The target, a Sel1 repeat family protein from Amycolatopsis: MSGSLRWSWRKLRLISRWQVHRLRPGAEDGDLIDAFNLALALERLALDDQAEYWYRWVAETGDAEAACNLGLLLARTKRSNKALKVLGTAAKQGDSDAAFIAGEVCEETGDRVGAREWYELAARLGDADAAKWLKRNPPQDKKPATG

The starting binder, an antibody Fv: VH: EVQLQQSGPELVKPGASVKMSCKASGYTYTNPFIHWVKQKPGQGLEWIGYIYISSGNAKYNEKFKGKATLTSDKSSSTAYMELSSLTSEDSAVYYCARYPPFRYWGQGTLVTVSA VL: DIVMTQSPATLSVTPGDRVSLSCRASQSVNSIIHWYRQKSHESPRLLIKYVSTLQSGIPSRFSGSGSGSDFTLSINSVEPEDVGVYYCQNDQDMTATFGSGTKLEIK

The site is largely helical, with an aromatic patch (Y53, W54, W57), acidic residues (E28, D29, D31, D49, E52, E60) and basic ones (R24, R56, K82). Binder residues carry the prefix VH or VL, and all others belong to the target. Numbering is sequential along each chain. Structures and the effects of replacements are computed, not measured. Each mutant is compared with the parent, the best design so far.

The first mutant pairs VL Y50L with VL D93Q, and predicted binding is far weaker. In the parent, VL Y50 lies against R24, Q50 and Y53 and hydrogen-bonds to E28, while VL D93 forms salt bridges with R56 and K82. The mutant cannot be placed reliably. Losing either the ring or the charge could be responsible.

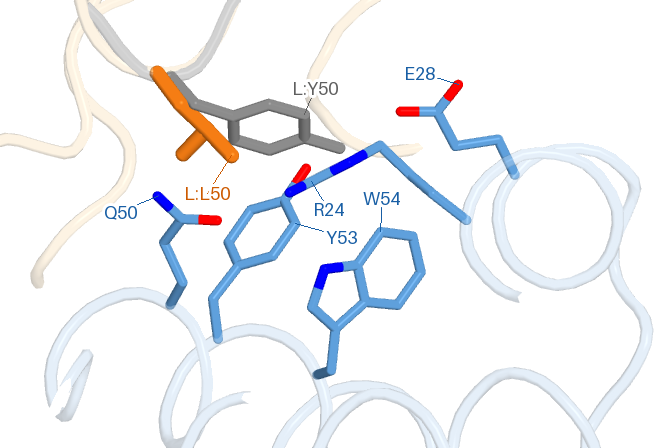
VL Y50L, overlaid on the parent's pose, near target R24, E28, Q50 and Y53, with the old side chain gray, the new one orange and target residues blue. Each close-up shows one of several predicted models, with close polar atoms joined by dashes; the text follows the consensus of the predictions, so the two can differ.

VL Q92E with VL D93E is predicted to be neutral. VL Q92 has no lasting contact, and its replacement only grazes K82. VL E93 gives up the salt bridge to R56 but touches both basic residues and keeps the bridge to K82. A longer acid seems to fit here.

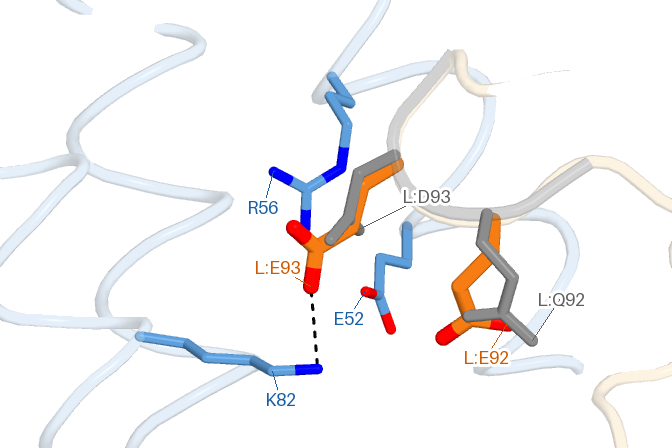
VL D93E and VL Q92E with target E52, R56 and K82.

Combining VH P101V and VL M94W ranks far worse. VH P101 normally rests against E28, and VL M94 against R56, W57 and E60. No dependable complex emerges. A rigid indole may not fit where flexible methionine does, or valine may reshape CDR-H3.

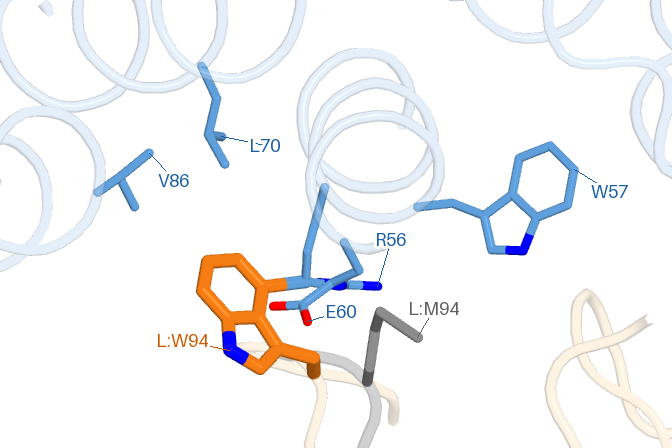
VL M94W with target R56, W57 and E60.

The set VH Y29F, VH Y99F, VH P101S and VL S31N is predicted to weaken binding greatly. The phenylalanines keep the tyrosines' neighbours, G30 and D31 for VH F29 (which adds D29) and Y53 and W57 for VH F99. VL N31 still hydrogen-bonds to D49. However, VH S101 hardly reaches E28, and although VH P100 gains that contact, both it and VL Y50 leave Y53. Looser packing around Y53 may explain the loss.

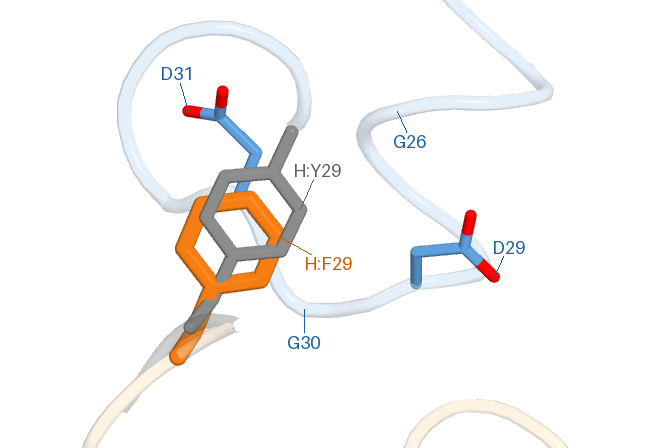
VH Y29F with target D29, G30 and D31.

With VH Y52R, VH Y99K, VL N30W and VL D93N, predicted binding is much weaker. The parent's residues contact T61, the aromatic patch, D49 and the R56/K82 pair, respectively. The mutant's position is uncertain, so no cause can be singled out. Burying a lysine among aromatic rings and removing an acid beside two bases are both plausible costs.

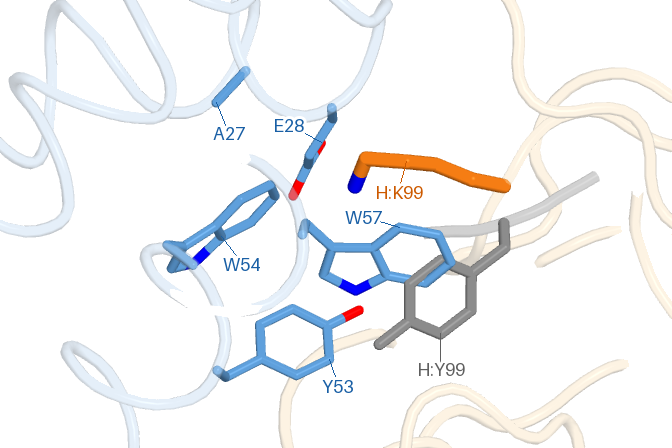
VH Y99K with target Y53, W54 and W57.

VH Y99G, VH R103S, VL N30D and VL Y50F together rank about level with the parent. VH G99 leaves Y53 and W57, VH S103 loses the salt bridges to E28 and D29, and VL D30 sits near the similarly charged D49 and E52. VL F50 cannot hydrogen-bond to E28 but lies against Y53 and W54. New hydrogen bonds, from VH Y29 to D31 and VL D91 to Y53, may compensate. In this combination at least, the VH Y99 ring and VH R103 charge are dispensable.

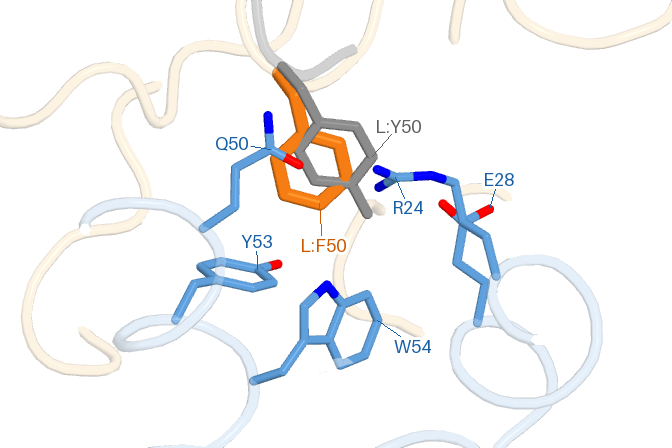
VL Y50F with target R24, E28, Q50, Y53 and W54.

The pair VH F33N and VL D93N is predicted to be strongly deleterious. VH F33 covers W57, E60 and T61, a surface that a small amide would struggle to cover. VL N93 resembles aspartate in shape but lacks its charge. With no reliable placement, both explanations remain inferences.

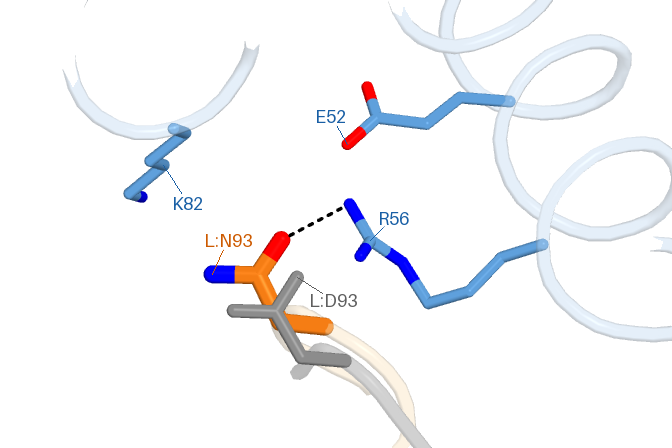
VL D93N with target E52, R56 and K82.

For VH P101L with VL S31K, predicted binding is far stronger. VH L101 stays against E28, and its backbone now hydrogen-bonds to Y53. Unlike proline, leucine has a backbone NH to donate, which may contribute. VL K31 keeps the backbone hydrogen bond to D49 and adds packing there. VH P100 also reaches E28, while VH Y50 loses its hydrogen bond to E60. Both replacements are carried forward into the new parent, though their separate effects are unknown.

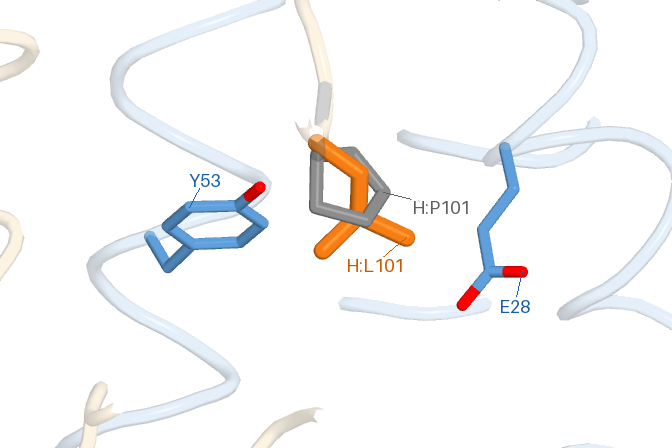
VH P101L with target E28 and Y53.

Adding VH I53V and VL D93E leaves predicted binding essentially unchanged, and neither is kept. VH position 53 makes no consistent contact with either side chain. Glutamate again touches R56 and K82 and forms a salt bridge only with K82.

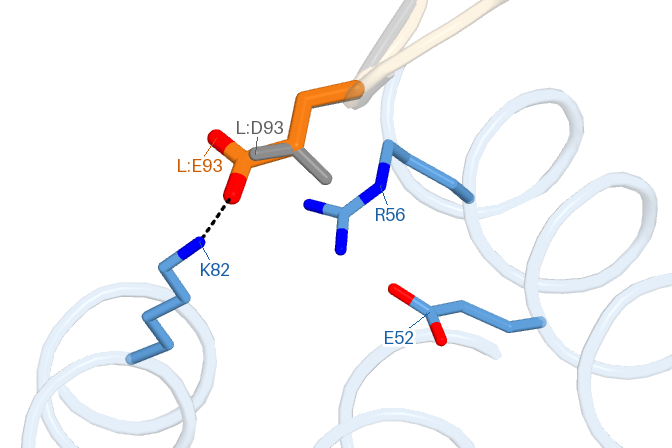
VL D93E with target E52, R56 and K82.

The mutant carrying VH Y50S and VH Y52H ranks worse. VH Y50 only brushes E60 in this parent, and serine loses even that. VH Y52 rests on T61, whereas histidine just skims E60 and T61. VH F33 also loses T61, and VH P100 loses E28. The smaller side chains probably leave this edge of the site underfilled.

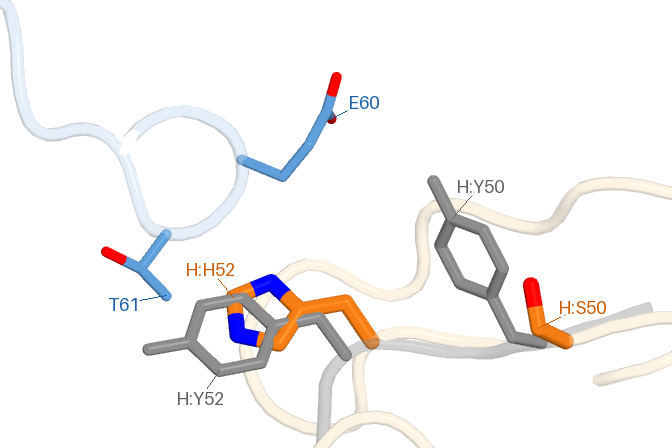
VH Y52H and VH Y50S with target E60 and T61.

VH L101N with VL D93S is predicted to weaken binding sharply. VH N101 makes only glancing contact with E28 and Y53, without leucine's hydrogen bond, and VL S93 loses both salt bridges. VH R103 also loses its hold on E28, and VL K31 its hydrogen bond to D49. Asparagine has a backbone NH too, so that group alone does not secure the bond to Y53.

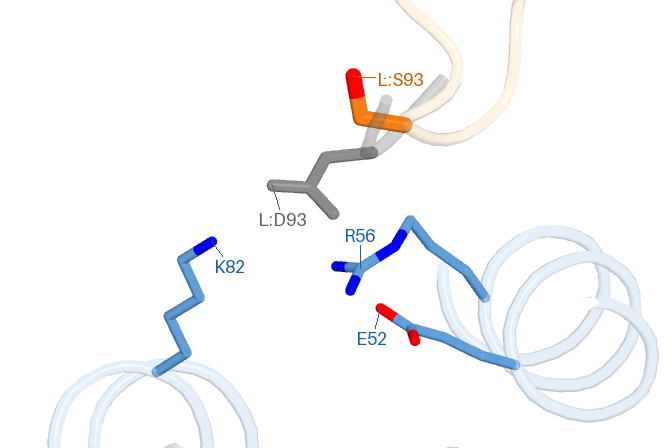
VL D93S with target E52, R56 and K82.

Introducing VL D91R and VL D93F ranks much worse. In the parent these acids meet Y53 and the R56/K82 pair, respectively. The mutant has no trustworthy pose. Removing two negative charges and adding a positive one plausibly makes CDR-L3 a poor match for this basic corner.

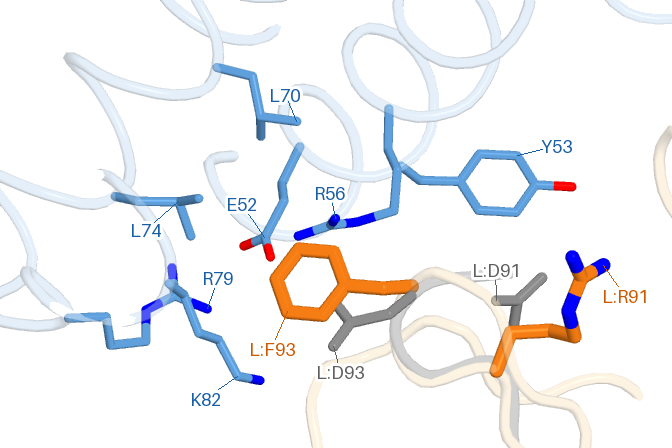
VL D93F and VL D91R, overlaid on the parent's pose, near target Y53, R56 and K82.

Predicted binding is weaker with VH Y29K and VH Y52S. VH Y29 spreads across D29, G30 and D31, while lysine reaches only D31, forming a salt bridge. VH S52 no longer meets T61. The new charge pair apparently does not make up for the lost packing.

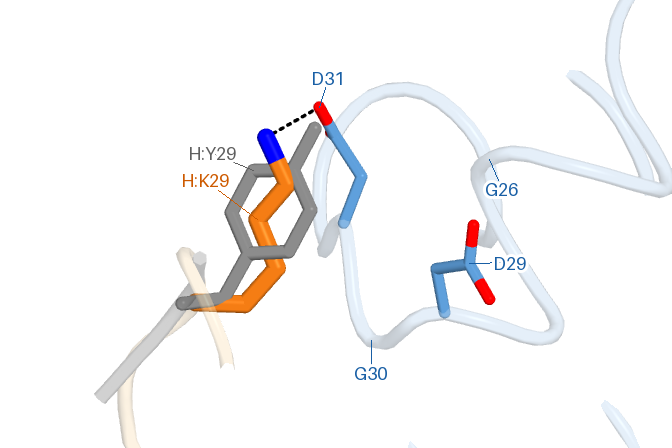
VH Y29K with target D29, G30 and D31.

Together, VH Y52I, VH I53V, VH Y99F and VH R103E are predicted to be highly deleterious. VH I52 meets E60 instead of T61, VH V53 stays out of contact, and VH F99 keeps W57 but loses Y53. VH E103 gives up arginine's contacts with E28 and D29. VH R98 gains a salt bridge to D29 and VH Y50 a hydrogen bond to E60, but VH L101 loses its bond to Y53 and VL D93 its packing against R56. Since serine at VH 103 is tolerated in an earlier mutant, repulsion from the target's acids is a likelier cost than loss of the positive charge.

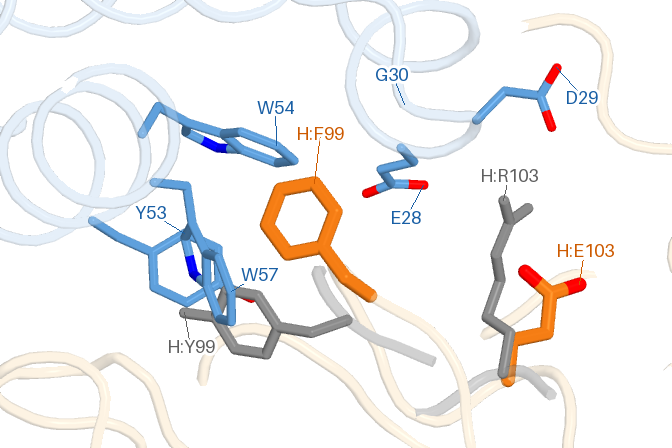
VH Y99F and VH R103E with target E28, D29, Y53 and W57.

The combination of VH R103Q, VL K31H, VL T53M and VL D93E is predicted to strengthen binding. VH Q103 drops the salt bridge to D29 but keeps the hydrogen bond to the E28 backbone. VL H31 holds D49 as lysine does, and VL E93 retains the bridge to K82. VL M53 reaches R24, which threonine does not. That added packing may help, although no mutant isolates it. All four replacements are retained.

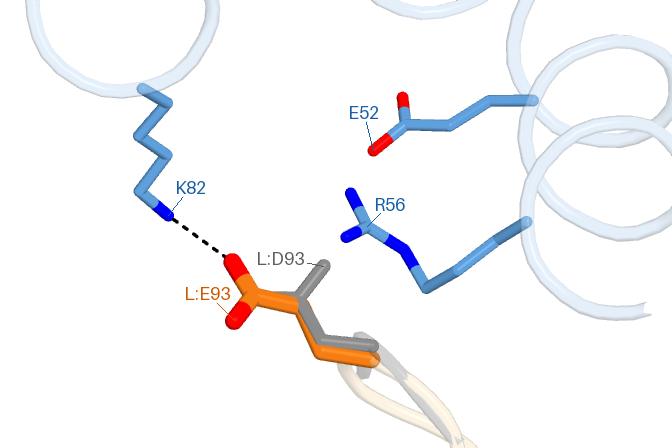
VL D93E with target E52, R56 and K82.

This mutant is the best design overall. It has a confidently modelled interface and ranks far better than the start, from which it differs by VH P101L, VH R103Q, VL S31H, VL T53M and VL D93E.

Its sequence: VH: EVQLQQSGPELVKPGASVKMSCKASGYTYTNPFIHWVKQKPGQGLEWIGYIYISSGNAKYNEKFKGKATLTSDKSSSTAYMELSSLTSEDSAVYYCARYPLFQYWGQGTLVTVSA VL: DIVMTQSPATLSVTPGDRVSLSCRASQSVNHIIHWYRQKSHESPRLLIKYVSMLQSGIPSRFSGSGSGSDFTLSINSVEPEDVGVYYCQNDQEMTATFGSGTKLEIK

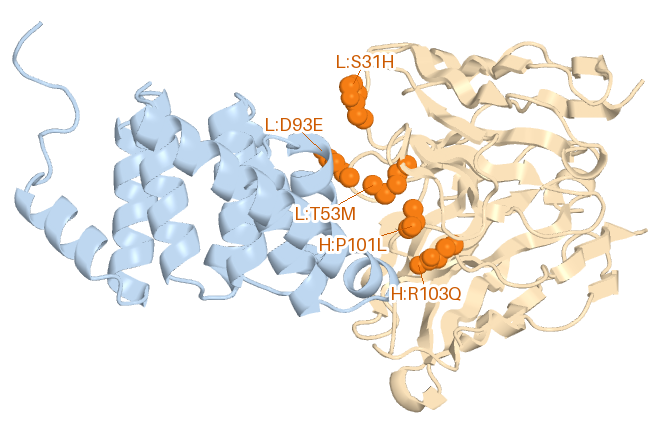
The final complex, with the target pale blue, the binder pale orange and side chains that differ from the start as orange spheres.

The predictions favor covering the Y53/W54/W57 patch, here with VH F33, VH Y99, VH P100, VL I32, VL Y50 and VL M94, although VH Y99 can be spared in one setting. They favor leucine at VH 101 beside E28 and Y53, an aromatic ring at VL 50, and tyrosines at VH 29 and VH 52 over the D29–D31 stretch and T61. Along the acidic edge, VL K49 forms a salt bridge with E28, VH R98 and a neutral VH Q103 hydrogen-bond to the target backbone, and the VL 31 backbone holds D49. Methionine at VL 53 extends the interface to R24.

The most consistent pattern is an acid at VL 93 facing R56 and K82. Aspartate and glutamate both serve, while every mutant with another residue there ranks far worse. The predictions also disfavor an acid at VH 103, small polar side chains at VH 33 or VH 101, arginine at VL 91 and tryptophan at VL 94. Because every replacement comes with others, each of these preferences is an inference from combinations.